The target is an HPt domain-containing protein.

Target sequence: MMIDVDVITEVRETLGDDTFRAFVKRMLAEVEETTARLTQLLAEGDFETLARTAHRTSGSAASIGAKALHAALKEIENVARTEDAVRRLPQLIAAIPGRAQETGDALISAVAG

Starting minibinder sequence: MNEELERLRKKMKGMNPDEARRALRELILKFIETASVEGAGEGIERAREIYREYKEYMRRKEGQ

Structure prediction before any mutation:
Amino acid sequence: MMIDVDVITEVRETLGDDTFRAFVKRMLAEVEETTARLTQLLAEGDFETLARTAHRTSGSAASIGAKALHAALKEIENVARTEDAVRRLPQLIAAIPGRAQETGDALISAVAG
Amino acid sequence: MNEELERLRKKMKGMNPDEARRALRELILKFIETASVEGAGEGIERAREIYREYKEYMRRKEGQ
């Protein structure tokens, strides 16, 4: 599933649609910055910081039901801690911008009704 | 951030549901505008927990 509808419903009930949309906007901007940082950290070979960076952003995505984006970032975090990091991370990181766009569109569509 | 939410959690027992949601909403919007994305996300998760507790408190109060 691209999004977690139960989480989204609860966030909307508690905080309202305007607050939800405001956080989605902030999160997507942060994901763009995170992607650039992950790319730099990969080039530097700093896999511990890479994993922590992916972890933080994955948590932000989870908080509002961005399920597919959360899973993609969590995979990056997990892979960064393995021997396969150098082989796998370039493609996983390169996929984040597209996944973020898809997830953002789904989140906004869920609120629009 | 957590301290503001915990203070609000206590005050909410004296609020009706509309007041409680409005107060949570205003506080979380402040976090979204002023905190890191990570911090605001943590705030949203905590606000959901607080509101679930508040609803249970209100249900029990109505049942008595």

Every structure here, and every gain or loss in binding, is a computational estimate rather than a measurement.

## Step 1: Positions 31, 33, 44 and 51

If F31->E + E33->K + I44->L + Y51->Q is applied to the starting binder, our first parent sequence, predicted binding drops sharply. In the parent, I44 sits against target L15, F23 and I64, Y51 lies against target E13 and T14, and F31 and E33 only graze target R26. The variant cannot be placed reliably on the target. Disturbed hydrophobic packing is a plausible cause, but no single edit can be blamed. The parent sequence stays.

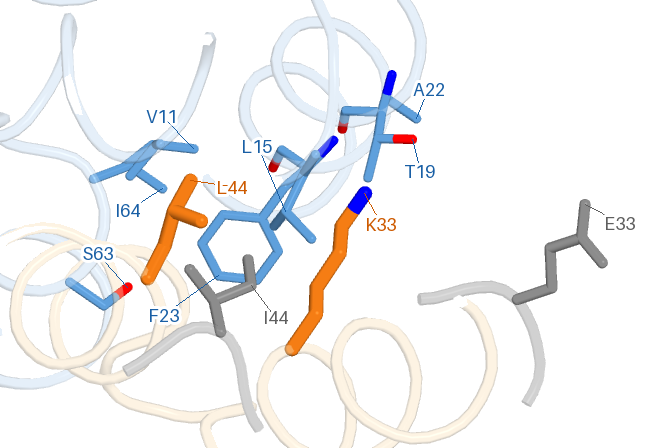
I44->L and E33->K overlaid on the parent's pose near target L15, F23 and I64, with old side chains gray, new ones orange and target residues blue. The close-ups each come from a single predicted structure, whose polar contacts are dashed; the text follows the consensus of the predictions, so the two can differ.

## Step 2: Position 25

The R25->V edit seems to hurt modelled binding badly. From binder helix 2, R25 rests against target L15 and hydrogen-bonds to its backbone. Valine is much shorter and has no side-chain donor, which may explain why no dependable complex emerges. The edit is dropped.

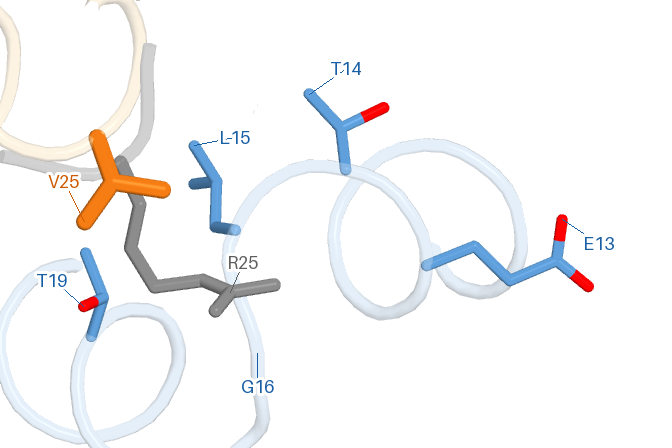
R25->V beside target T14, L15 and G16.

## Step 3: Position 41

Note that G41->S weakens predicted affinity for the target. G41, in binder helix 3, lightly brushes target F23 and S63. Serine contacts target F23 and S60 and hydrogen-bonds to S60, while binder I32 loses its contact with target A22. A new hydrogen bond need not be a net gain: even this small side chain may nudge the binder out of position. Glycine stays.

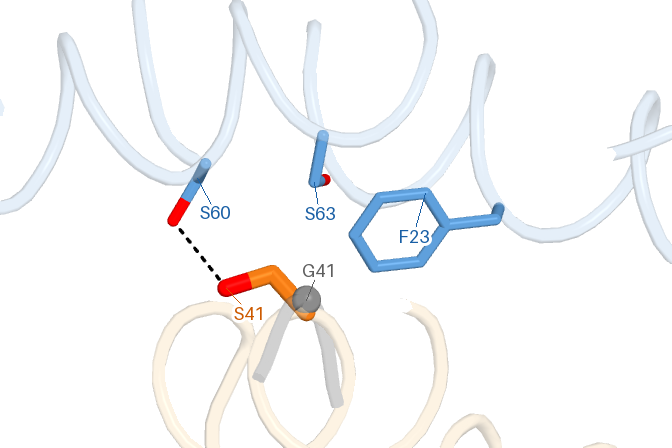
G41->S with target F23, S60 and S63.

## Step 4: Positions 25 and 32

When R25->L + I32->E is applied, binding is expected to weaken greatly. Besides removing the arginine's hydrogen bond, this puts a charge where binder I32 meets target T19, A22 and F23. Burying a carboxylate on a largely nonpolar patch is usually costly, though the variant has no trustworthy pose in which to check this. Neither edit is kept.

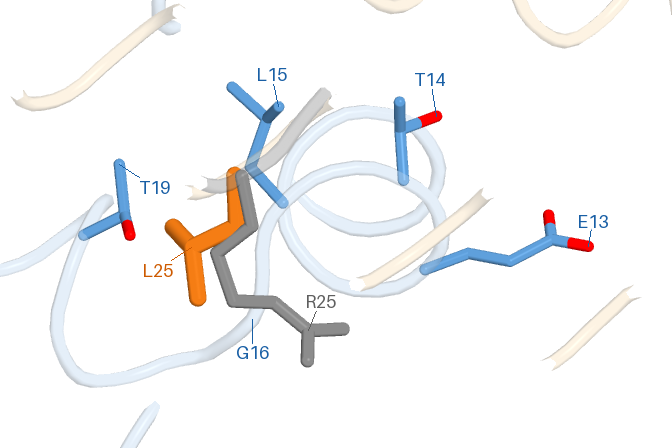
R25->L overlaid on the parent's pose near target T14, L15 and G16.

## Step 5: Positions 25 and 31

Computed for R25->V + F31->N: far weaker binding, with no settled placement on the target. Binder F31 has only a glancing contact with target R26. Since R25->V is already very damaging alone, we learn only that asparagine at 31 does not rescue it. The parent sequence stands.

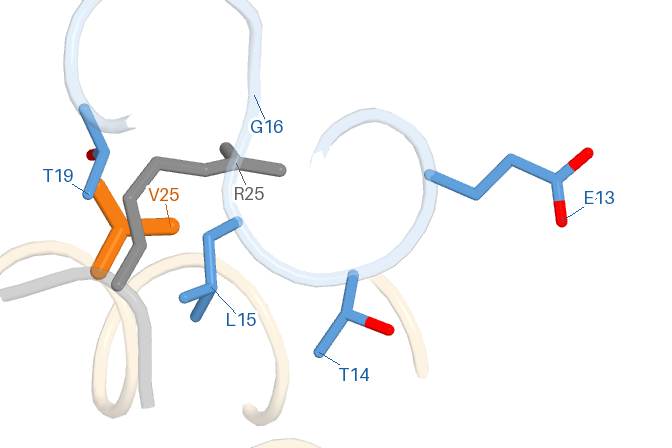
R25->V near target L15, G16 and T19.

## Step 6: Positions 31, 44, 45 and 47

With F31->L + I44->L + E45->D + A47->E installed, the design is predicted to be a far inferior binder. In the parent, E45 leans on target S63 and A47 just reaches target T14 and L15. Glutamate at 47 may crowd that space, and leucine at 44 may fit the hydrophobic patch less well. The variant's pose is too uncertain to say, and all four edits are discarded.

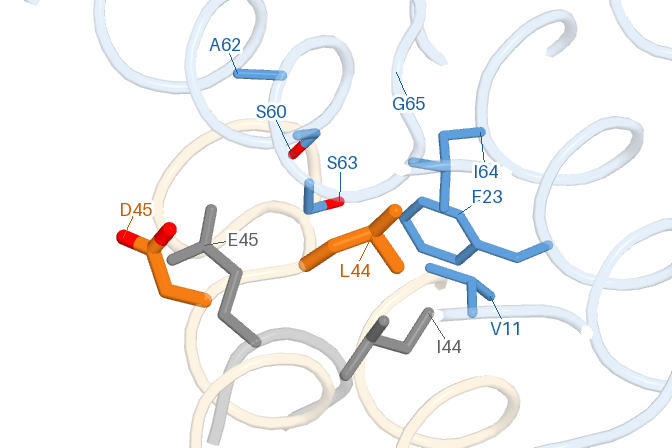
I44->L and E45->D overlaid on the parent's pose near target F23, S63 and I64.

## Step 7: Position 38

If E38->D is applied, predicted binding goes down. Binder E38 lies along target R56 and forms a salt bridge with it. Aspartate keeps the contact but loses the bridge. The charge is the same, so the likely issue is reach: aspartate is one methylene shorter. Glutamate stays.

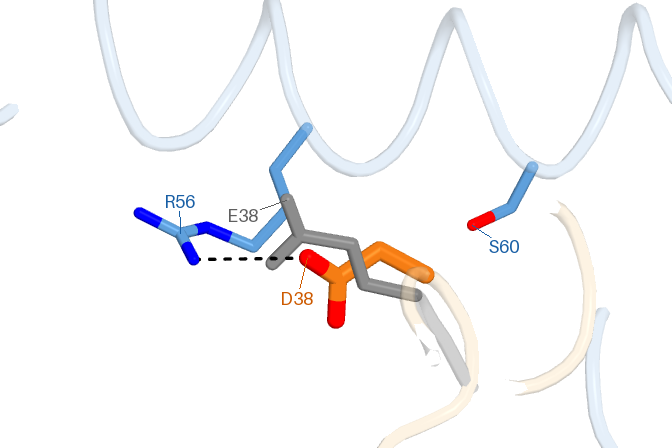
E38->D with target R56 and S60.

## Step 8: Positions 21 and 32

The R21->N + I32->S pair seems to hurt computed binding severely, leaving no reliable pose. Binder R21 only skims target E13 and T14, whereas I32 is seated against target T19, A22 and F23. A small polar serine would cover that patch poorly, making it the likelier cause, although it is not tested alone. Both edits are dropped.

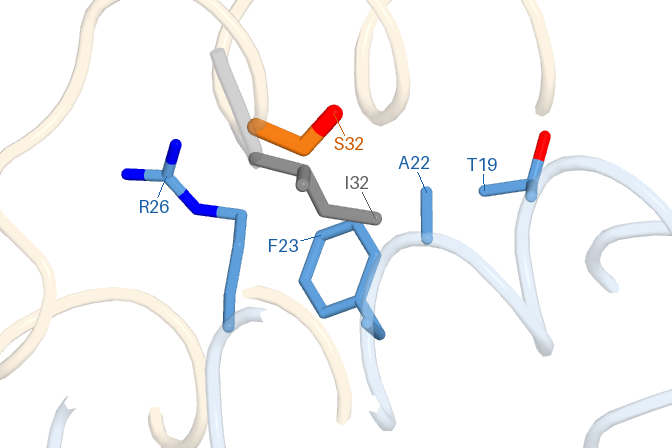
I32->S with target T19, A22, F23 and R26.

## Step 9: Positions 25, 29, 32 and 44

Note that R25->E + L29->N + I32->V + I44->L greatly weakens predicted affinity. Binder L29 has only marginal contact with target T19 and A22, but the other three residues together cover target L15 and F23. Reversing one charge while reshaping two hydrophobic side chains may undo that cover. No convincing complex is found, and the parent sequence stays.

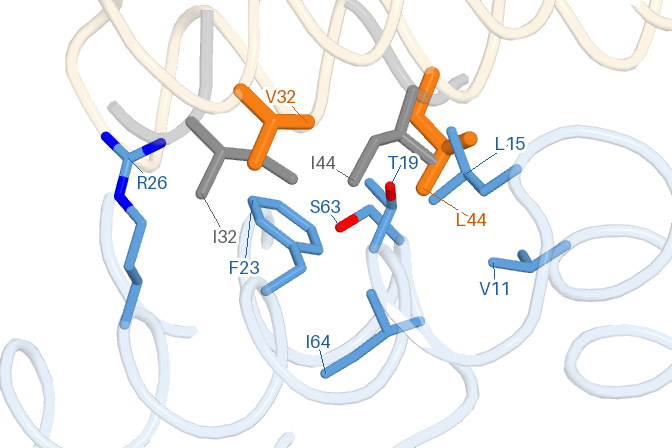
I44->L and I32->V near target L15, T19, F23 and I64.

## Step 10: Positions 25 and 47

When R25->W + A47->L is applied, binding is expected to weaken dramatically. Both binder positions border target L15, and both edits add hydrophobic bulk. There may be too little room, or the arginine's polar tip may be missed; without a credible pose we cannot tell. Neither edit carries forward.

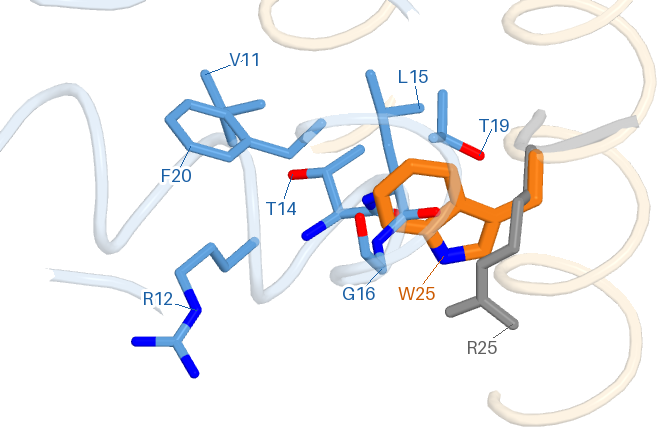
R25->W overlaid on the parent's pose near target L15, G16, T19 and F20.

## Step 11: Position 48

Computed for R48->N: much weaker binding to the target. Binder R48 does two jobs, lying against target E10 and V11 and forming a salt bridge with E10. Short, neutral asparagine probably does neither well, and the variant finds no clear position on the target. Arginine stays.

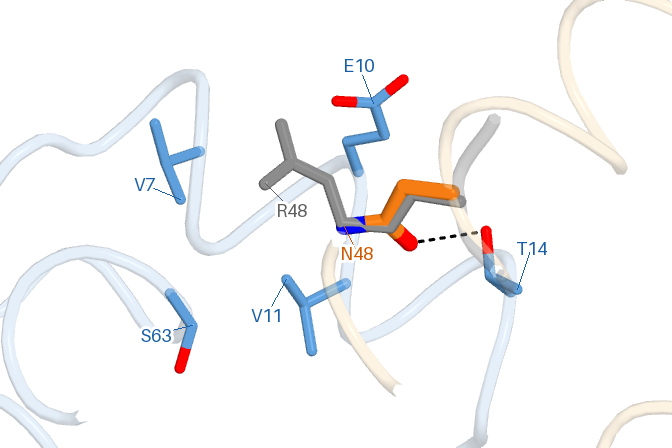
R48->N with target V7, E10 and V11.

## Step 12: Positions 37 and 38

With V37->A + E38->D installed, the design is modelled as an inferior binder. Binder V37 touches target F23, R26 and E30. Alanine keeps only E30 of these but gains a backbone hydrogen bond to target S60, and binder I32 now settles against target R26. The salt bridge to target R56 is again lost. Because E38->D is unfavorable alone, the decline need not come from alanine. The pair is rejected.

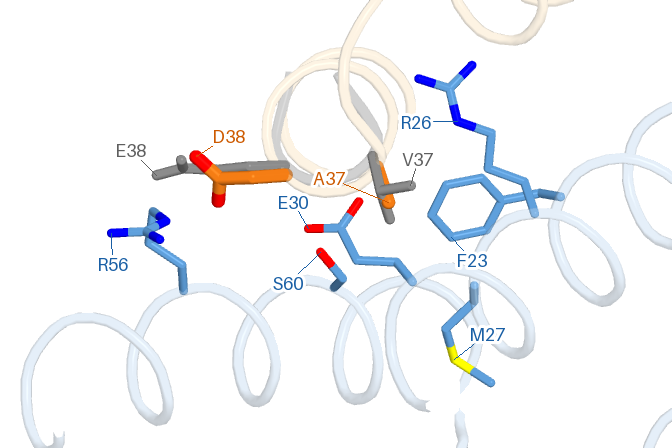
V37->A and E38->D near target F23, E30, R56 and S60.

## Step 13: Positions 44 and 52

If I44->W + R52->N is applied, predicted binding falls steeply. Tryptophan may be too large for the space between target L15, F23 and I64, and asparagine cannot reproduce the salt bridge from binder R52 to target E10. Either could explain the lack of a well-defined complex. The parent sequence is unchanged.

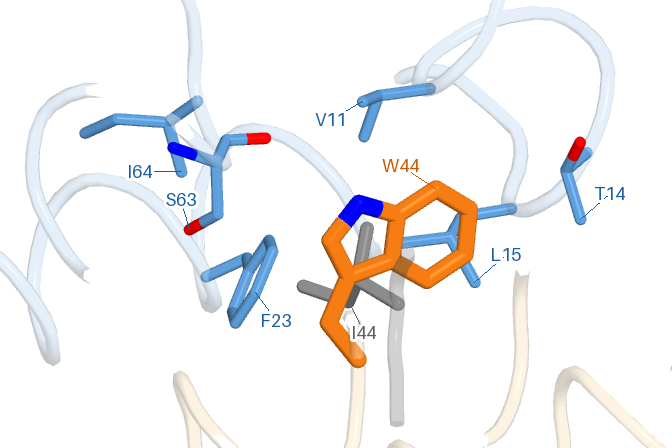
I44->W among target V11, L15, F23 and I64.

## Step 14: Position 41

The G41->D edit seems to hurt modelled binding heavily, and no reliable pose remains. Aspartate brings both bulk and charge to a spot beside target F23 and S63. Together with the milder loss for serine, this suggests that binder helix 3 passes too close to the target here to accept a side chain easily. Glycine is retained.

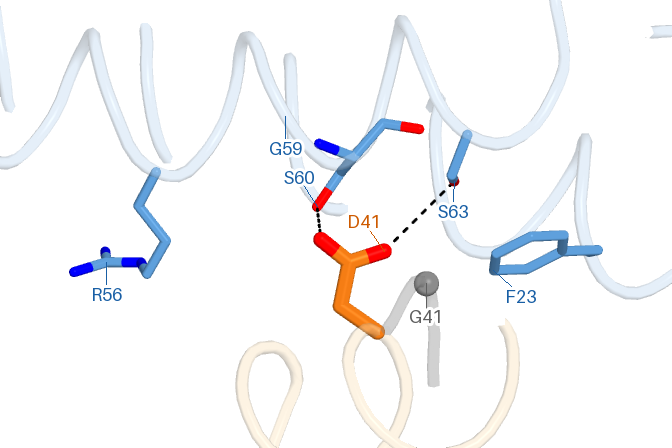
G41->D with target F23, G59, S60 and S63.

## Step 15: Positions 12 and 35

Note that M12->I + A35->G greatly improves predicted affinity. Binder position 12, in helix 1, makes no consistent target contact before or after. Loop position 35 keeps its backbone hydrogen bond to target R26. The contacts therefore do not explain the gain. Glycine might ease the turn between helices, or isoleucine might improve the binder's own packing. This variant becomes the parent sequence.

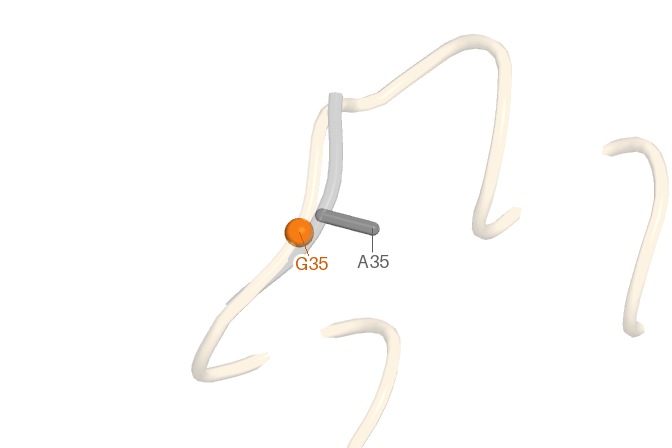
A35->G in the binder, with no target residue near enough to draw.

## Step 16: Positions 24, 29, 47 and 52

When L24->E + L29->N + A47->N + R52->Y is applied to the new parent, binding is expected to weaken drastically. Binder L24 and A47 sit at the fringe of target T14 and L15, L29 rests on target T19, and R52 pairs with target E10. Three nonpolar residues turn polar and a positive charge disappears, so both fold and interface may suffer. The variant cannot be positioned with confidence and is set aside.

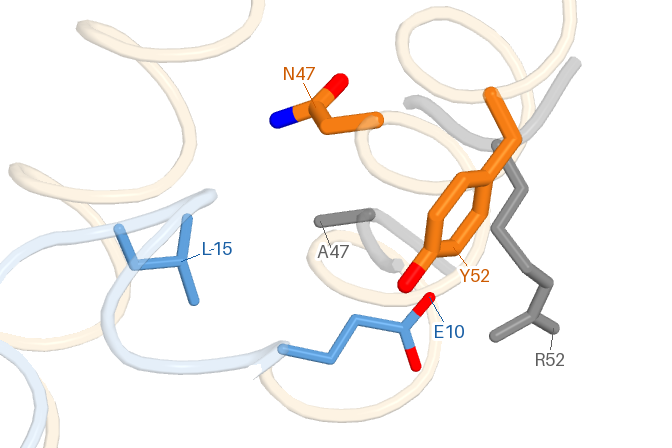
R52->Y and A47->N overlaid on the parent's pose near target E10 and L15.

## Step 17: Positions 23, 33, 37 and 45

Computed for A23->S + E33->Q + V37->A + E45->V: tighter binding to the target. Binder position 23 has no lasting target contact in either form, and position 33 gives up a faint one with target R26. Binder V37 touches target F23, R26, M27 and E30 in this parent, while alanine reaches only E30. Valine at 45 meets target S63, as glutamate does.

No new contact accounts for the gain. Removing a charge beside target S63 might lower the cost of shedding water, but no edit is isolated. All four enter the parent sequence.

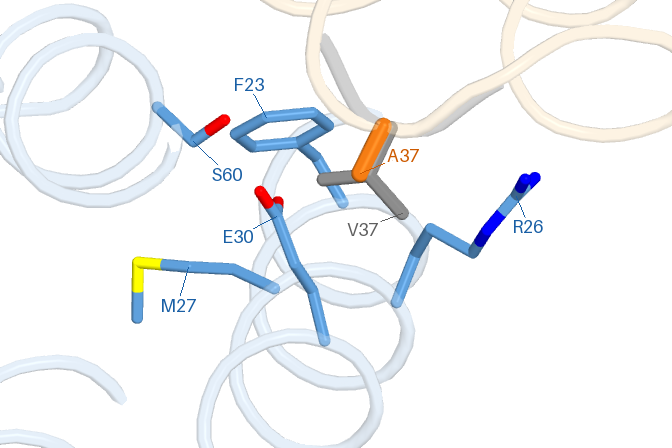
V37->A with target F23, R26, M27, E30 and S60.

## Step 18: Position 29

With L29->D installed, the design is predicted to be a superior binder. Leucine simply rests against target T19. Aspartate keeps that contact and adds a hydrogen bond to the threonine, while binder I44 gains contact with target V11. This suggests that the edge of the hydrophobic patch welcomes a polar partner. Asparagine here appears only alongside other edits, so those losses do not contradict the idea. The edit is kept.

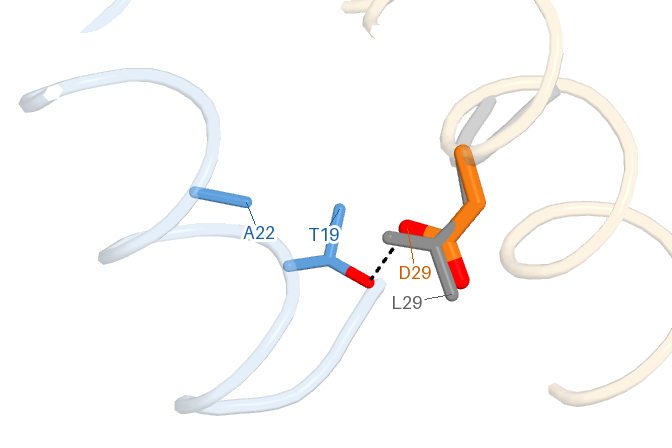
L29->D with target T19 and A22.

## What this target wants from a binder

The best design in the series carries M12->I + A23->S + L29->D + E33->Q + A35->G + V37->A + E45->V. Its interface is modelled with confidence, and its predicted binding is far better than that of the start.

Final sequence: MNEELERLRKKIKGMNPDEARRSLRELIDKFIQTGSAEGAGEGIVRAREIYREYKEYMRRKEGQ

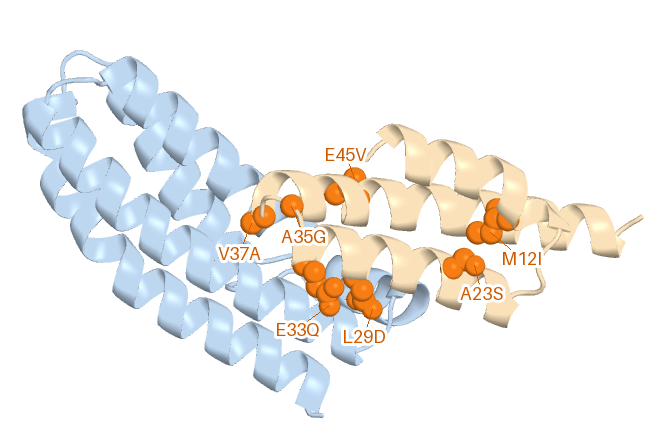
The whole final complex, with the target pale blue, the binder pale orange and side chains that differ from the start as orange spheres.

The predictions favor a hydrophobic center, with binder I28, I32, A40 and I44 covering the surface around target L15 and F23. Every variant that alters I32 or I44 fares much worse, though always with other edits present. Beside target L15 they favor the long arginine at binder position 25, even though its hydrogen bond is not seen in the final complex.

Around that center, they favor long side chains of complementary charge: binder R48 and R52 for target E10, K55 for target E13, and E38 for target R56. Single edits support R48 and E38 directly. Binder Y51 covers target E13 and T14, and D29 supplies a hydrogen-bond partner for target T19.

Small residues matter too. Glycine is preferred at binder position 41, while G35, A37 and V45 are supported only as members of favorable groups. The predictions argue against adding bulk or charge at 41, shortening the salt-bridging side chains, replacing R25, or putting polar residues into the hydrophobic center.